The target is a bacterial four helix bundle protein.

Target sequence: MTNQTHQTDQKKSYQTTTLIYDLSVEFVRLYIDRFSRTKDQMVQAARSGRQNIAEGSQASGTSKKTEIKLVGVARASLEELLIDYEDFLRQRSLPVWAKNSPQALAIRNKTYLDNPETAANCLICLIHQANYLLDRQLQALEKAFIEKGGYSEKLFKKRLANLTKKTY

Starting minibinder: MSPEEQAAANLLYNYLYQLAPLSKGSKESAERAARIVRTFHQLMDDEEAAAEAQEVVENADSMSIDEILSEAKKVLEKFGQ

The two are predicted to dock like this:
């Protein structure tokens, strides 16, 4: 995977999590009880997903270990949010749509314009797309970190060399 | 675009088409709708439509709620054209 592909995935994962965050703010305003703690928890999970990707992007040029950690935290936050949307549907006896379901195809015709089932399934779909991009990013970062060494590994090797001199 | 990506874009379009009337008199929600439309077009690699939505975002302080929503919806409706 090239640097160009990695930078493209970073841009798209940031844009996707930006949509997830903004749509989640509107989702909880529309569909989650005003006094429910779930409202704040969902917005915080979406915010954390987006923020850790932004911070990971800032670390990209200096510390691959830090970038891996931050992208991993973002991935975990989005998984938390995914479960929240799945729970929203399950608690209301509404289906989670399959990837190529007839419901997704039927929605293209604007048959149901104000529909929490459509909104939640849109968010689930976006989270899966973000997770796909983050998984690709993690795989590329972990491979590069192992093969080429990160800044921390270079310091470890220097520390090891100093310890062998010092002891003997 | 893959069929899965196209289905996701169609779902997002249909959801966003409803989002403008759901601002319920909040300028903050109307501005967020414009930002969502901008980011949607960025994901669809439509730089021209994204720039049009960004103009709505930048000018929002001088626009009414109805103006923001109307302009954001016009930019959203460019999807698929």

Every structure and binding outcome here is a computer prediction, not a laboratory measurement.

## Candidate 1: K24 and R32

What happens when the binder takes K24→Y and R32→Y?

Prediction: It binds much more weakly than the starting design. Binder R32, on helix 2, lies against target D22, V25 and E26 and forms a salt bridge with E26, which neutral tyrosine cannot do. K24, in a loop, has no steady contact. The lost charge pair is a plausible cause, though the model cannot place this candidate reliably.

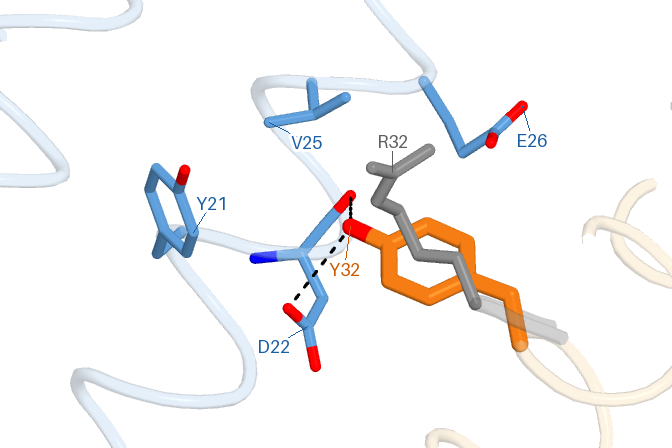
R32→Y beside target Y21, D22, V25 and E26, with the old side chain gray, the new one orange and target residues blue. Dashes in these pictures mark polar contacts in a single prediction; only those that persist from model to model count as bonds in the text.

## Candidate 2: A8 and R32

How does A8→F fare together with R32→Q?

Prediction: The pair is computed to be unfavorable. On binder helix 1, F8 rests against target C125, L126 and Q129, where alanine hardly reached, and binder L16 gains contact with target L23. Q32 hydrogen-bonds to target D22, but the E26 salt bridge disappears, as do binder S29's hydrogen bonds to target E26 and R29. The added packing apparently fails to repay these polar losses.

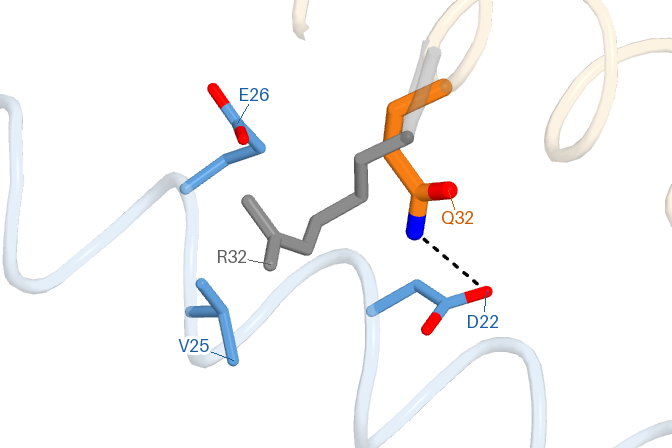
R32→Q with target D22, V25 and E26.

## Candidate 3: E4 and L19

What do E4→K and L19→Q do to binder helix 1?

Prediction: Binding is expected to be far weaker, and the pose is uncertain. Binder E4 sits against target K99, so a lysine here could bring like charges together. Binder L19 touches target E26, and glutamine replaces its branched hydrocarbon with a polar group. Either substitution could be responsible.

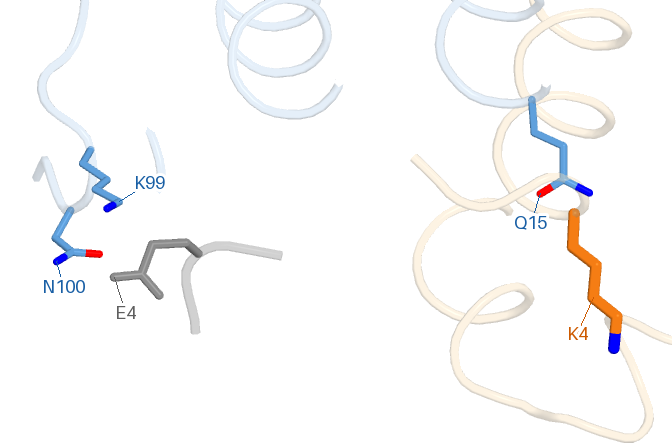
E4→K overlaid on the earlier pose, with target Q15, K99 and N100.

## Candidate 4: L11 and F40

How does the binder respond to L11→V with F40→W?

Prediction: It binds more weakly. Binder L11, on helix 1, nestles against target W97, I107 and C122. The shorter valine keeps C122 and picks up A104, but loses W97 and I107. On helix 2, W40 meets target L19 more fully than phenylalanine does, and L43 gains target K12. Leucine's reach may matter more than these gains.

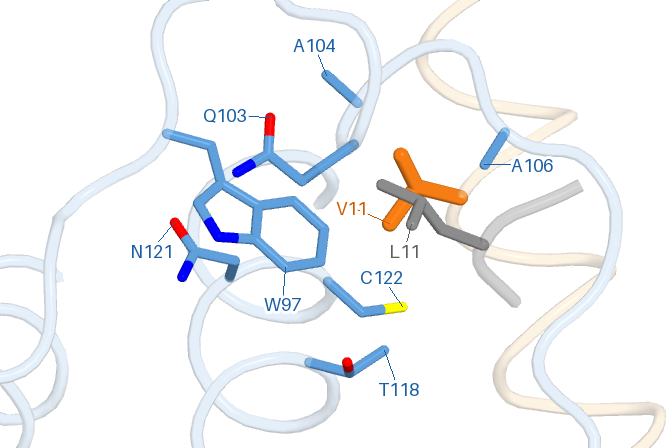
L11→V among target W97, Q103, A104, A106, T118, N121 and C122.

## Candidate 5: E4 and Q42

What comes of combining E4→R and Q42→L?

Prediction: This candidate is computed to be strongly unfavorable, with no dependable pose. Arginine again puts a positive charge where binder E4 meets target K99, suggesting repulsion. However, Q42 on binder helix 2 also loses the amide that grazes target Q15, so the effects cannot be separated.

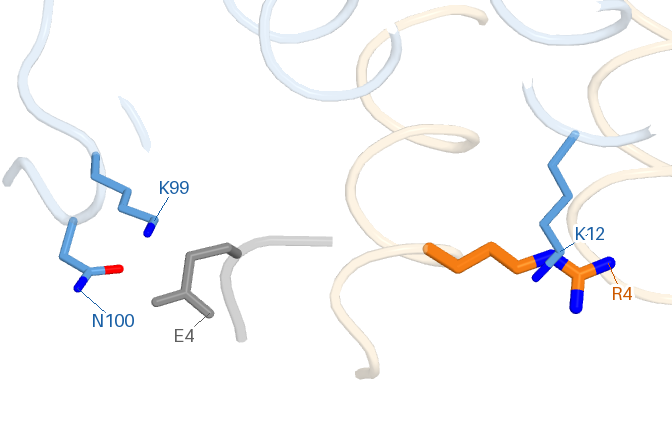
E4→R overlaid on the earlier pose, near target K12, K99 and N100.

## Candidate 6: Q18 and D45

What is the effect of Q18→L plus D45→A?

Prediction: The binder is modelled to bind much more weakly. Its Q18, on helix 1, hydrogen-bonds to the backbone of target Y112, L113 and D114. Leucine still touches L113, but its side chain cannot make those bonds, a likely cost. In a binder loop, A45 gives up aspartate's faint contact with target K12, and binder E4 also loses target K99.

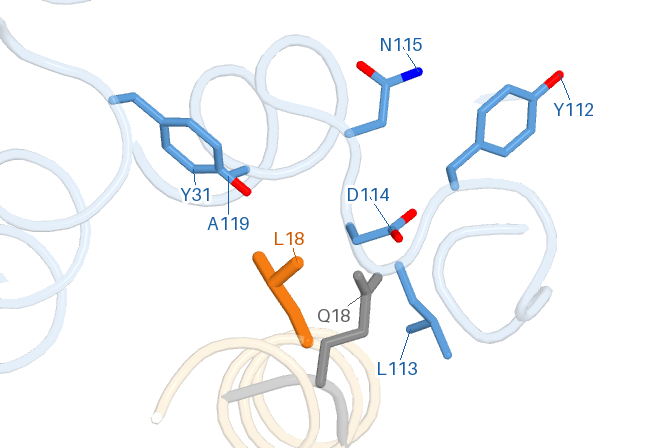
Q18→L with target Y31, Y112, L113, D114, N115 and A119.

## Candidate 7: E5 and L16

How do E5→Q and L16→K play out on helix 1?

Prediction: Computed binding weakens sharply, leaving no trustworthy pose. Binder E5 only brushes target Q129, and binder L16 only brushes target L23. Such light contacts explain little, although lysine's charge may sit poorly beside a hydrophobic leucine.

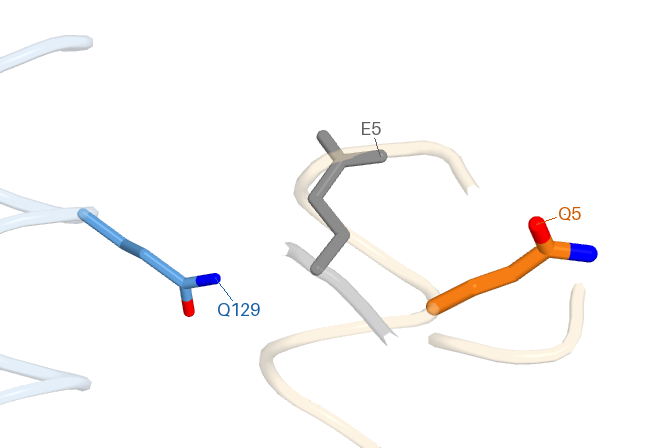
E5→Q overlaid on the earlier pose, next to target Q129.

## Candidate 8: Y13 and T39

Where do Y13→W and T39→L leave the binder?

Prediction: It is expected to bind far more weakly, and its placement is unclear. Binder T39, on helix 2, fits against target Q15, T18 and L19, where the larger leucine may be crowded. Y13, on helix 1, makes no lasting target contact, but its substitution could also contribute.

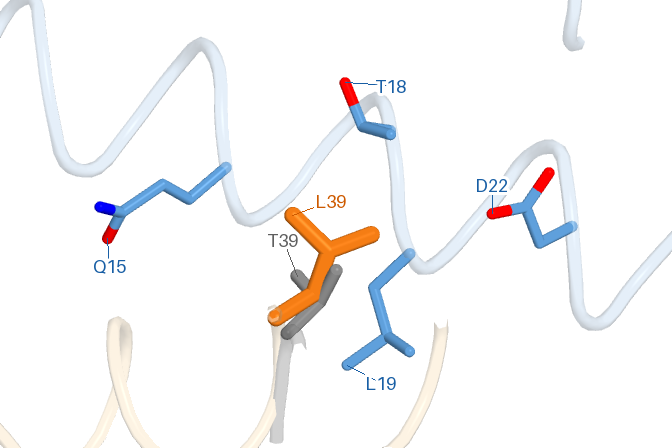
T39→L with target Q15, T18, L19 and D22.

## Candidate 9: S23 and F40

What follows from S23→A and F40→Q?

Prediction: Together they are computed to be highly unfavorable, and no clear pose emerges. Binder S23, on helix 1, skims target R29, while binder F40 skims target L19. Neither contact accounts for so large a drop. Replacing an aromatic ring with a polar amide might disturb the binder's own packing.

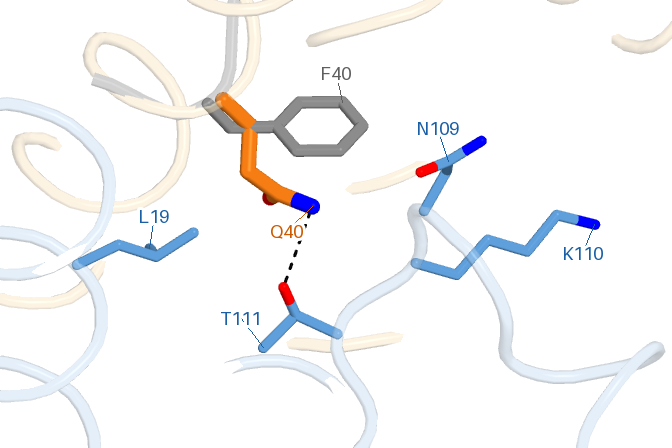
F40→Q with target L19, N109, K110 and T111.

## Candidate 10: L19 and S29

What if the binder carries L19→V and S29→L?

Prediction: Much weaker binding is expected, without a reliable structure. Binder S29, on helix 2, hydrogen-bonds to target E26 and R29, and leucine has no hydroxyl to offer this charged patch. Valine also shortens binder L19, which rests against E26. Both substitutions may therefore disturb the same site.

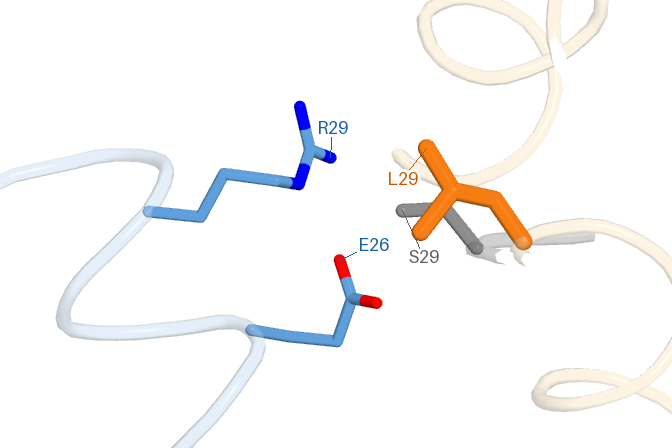
S29→L beside target E26 and R29.

## Candidate 11: S29 and R32

How does helix 2 respond to S29→M and R32→H?

Prediction: Modelled binding is far weaker, and the pose is unresolved. Both original binder residues engage target E26, serine through a hydrogen bond and arginine through a salt bridge. Methionine is largely nonpolar, and histidine is shorter than arginine and mostly uncharged, so both interactions are probably compromised.

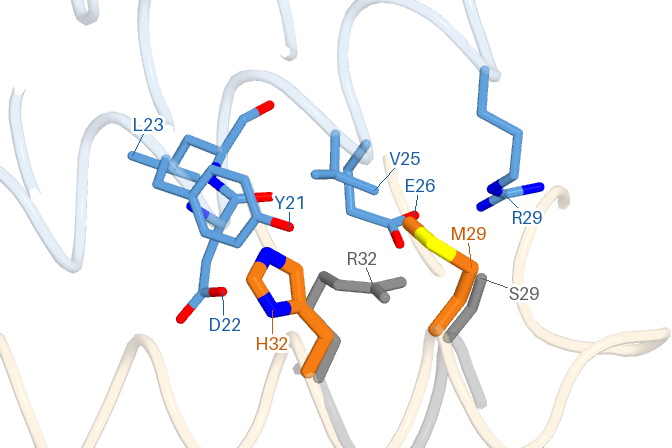
R32→H and S29→M overlaid on the earlier pose, with target Y21, D22, L23, V25, E26 and R29.

## Candidate 12: Y17 and F40

What do Y17→G and F40→P bring?

Prediction: The combination is computed to be very unfavorable, and the model finds no convincing pose. Binder Y17 only grazes target K110, as F40 does target L19. Damage to the fold seems a likelier explanation than lost contacts: glycine can loosen helix 1, and proline interrupts the backbone hydrogen bonding of helix 2.

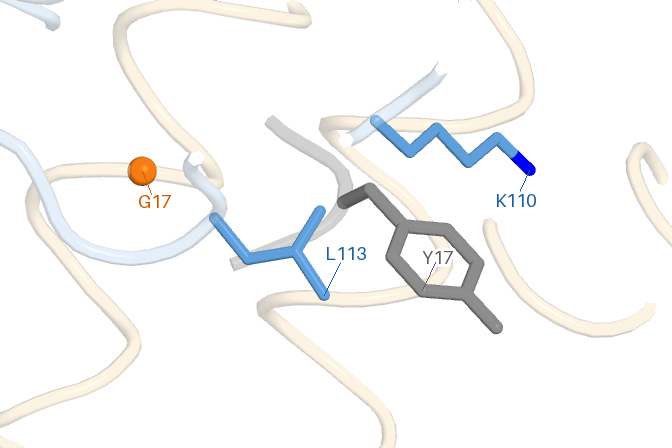
Y17→G overlaid on the earlier pose, near target K110 and L113.

## Candidate 13: S23 and A33

How does S23→D fare alongside A33→Y?

Prediction: This candidate is predicted to bind more tightly and becomes the running best, so both substitutions carry forward. The contacts do not show why. Binder D23 only skims target R29, as serine did, and Y33 on helix 2, like alanine, has no steady target contact. Binder L22 even loses its backbone hydrogen bond to R29.

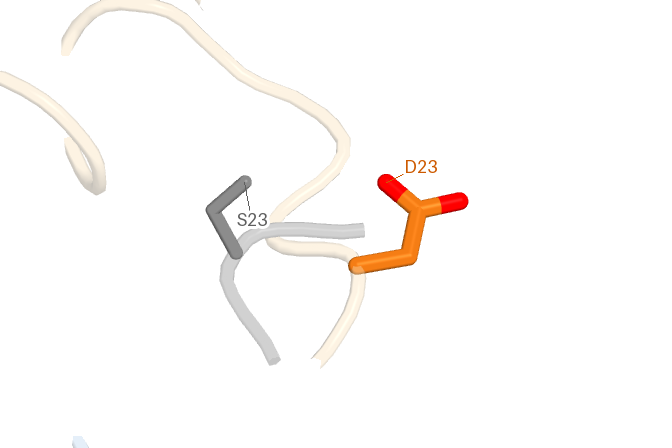
S23→D with the old binder overlaid on the new pose and no target residue close enough to draw.

## Candidate 14: F40 and D45

What happens when F40→A and D45→V are added?

Prediction: Binding is expected to be much weaker than for the running best, and the pose is in doubt. In the running best, binder D45 forms a salt bridge with target K12, which valine cannot maintain. F40 no longer touches the target consistently, but shrinking it could leave a gap within the binder.

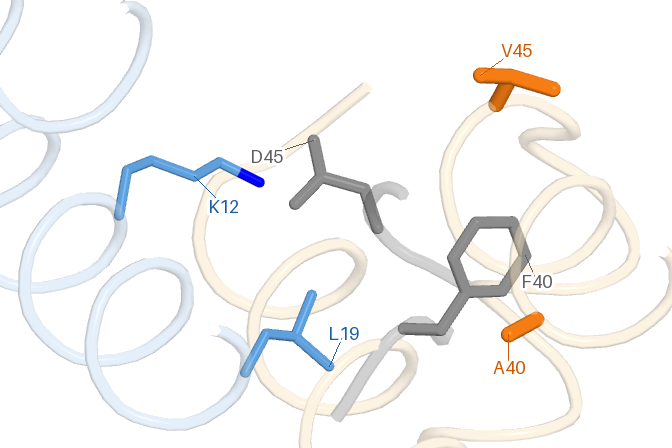
D45→V and F40→A overlaid on the earlier pose, with target K12 and L19.

## Candidate 15: Y13 and D45

What about Y13→V with D45→S?

Prediction: These substitutions are computed to be strongly unfavorable, with no settled pose. Serine is polar but lacks the charge that pairs binder D45 with target K12. That loss could matter, as with alanine and valine. Yet binder Y13, despite having no steady target contact, has now also changed in two much weaker predictions.

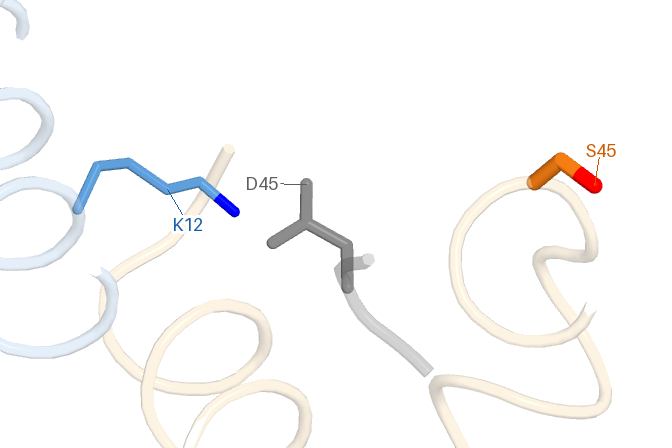
D45→S overlaid on the earlier pose, beside target K12.

## Candidate 16: D23 and E31

What results from D23→S and E31→K?

Prediction: Tighter binding is predicted, and this candidate becomes the running best with both substitutions kept. The restored binder S23 lightly touches target E26 and R29. Binder L22 regains its backbone hydrogen bond to R29, and binder Q42 settles against target Q15. Position 31, on helix 2, has no steady target contact before or after, so any effect of its charge reversal is presumably indirect.

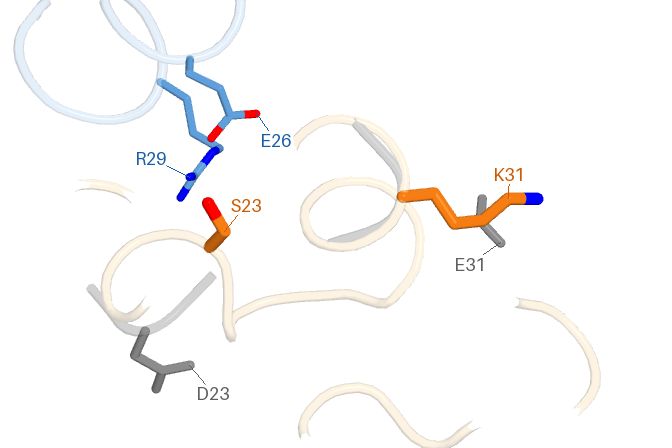
D23→S and E31→K with the old binder overlaid on the new pose, near target E26 and R29.

## Candidate 17: L19 and L22

How do L19→M and L22→I compare with the running best?

Prediction: They are computed to weaken binding. Binder M19 lies against target L23 and E26, whereas leucine only brushes L23 and L30. Binder I22 preserves the backbone hydrogen bond to target R29 and the contact with L30. Binder E4 gains a salt bridge to target K99, and binder S29 a hydrogen bond to E26. These contacts leave the decline unexplained.

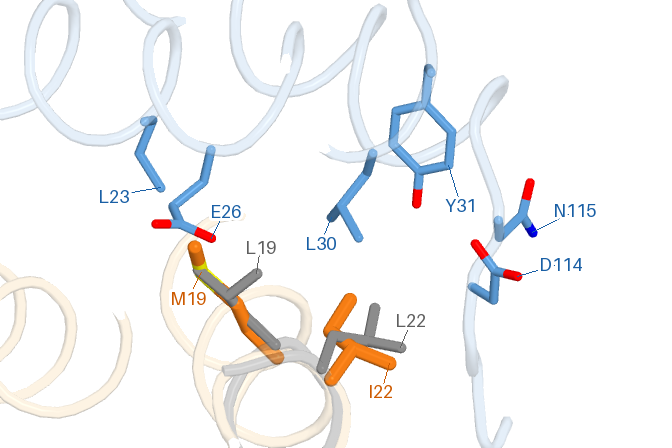
L22→I and L19→M with target L23, E26, L30, Y31, D114 and N115.

## What the predictions favor

Candidate 16 is the best design overall. It has a confidently modelled interface and is predicted to bind far more tightly than the starting design. It differs from the start only by E31→K and A33→Y, neither of which steadily touches the target.

Final sequence: MSPEEQAAANLLYNYLYQLAPLSKGSKESAKRYARIVRTFHQLMDDEEAAAEAQEVVENADSMSIDEILSEAKKVLEKFGQ

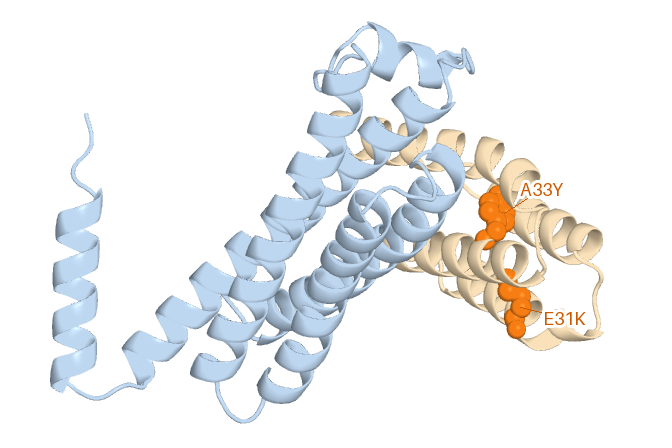
The final complex, with the target pale blue, the binder pale orange and side chains that differ from the start as orange spheres.

The predictions favor a hydrophobic face on binder helix 1. L11 reaches target W97 and C122, L12 meets L19, C122 and L126, and aromatic Y15 covers L23, A119 and C122. Polar groups complete this face: binder N14 hydrogen-bonds to the backbone of target I107, and binder L22 bonds to R29 through its own backbone while leaning on L30.

On helix 2, they favor a long, positive R32 opposite target D22 and E26, a hydrophobic I36 against L19 and L23, and a compact T39 by Q15, T18 and L19. Binder Q42 meets target Q15, while the backbone of L43 and an acidic D45 hold target K12.

Because substitutions come in pairs, the cautions are inferences. The predictions argue against positive charge at binder position 4, a shorter side chain at 11, nonpolar replacements for Q18 or S29, loss of charge at 32 or 45, and glycine or proline within the helices. They also favor keeping binder Y13, L19 and F40, however modest their contact with the target.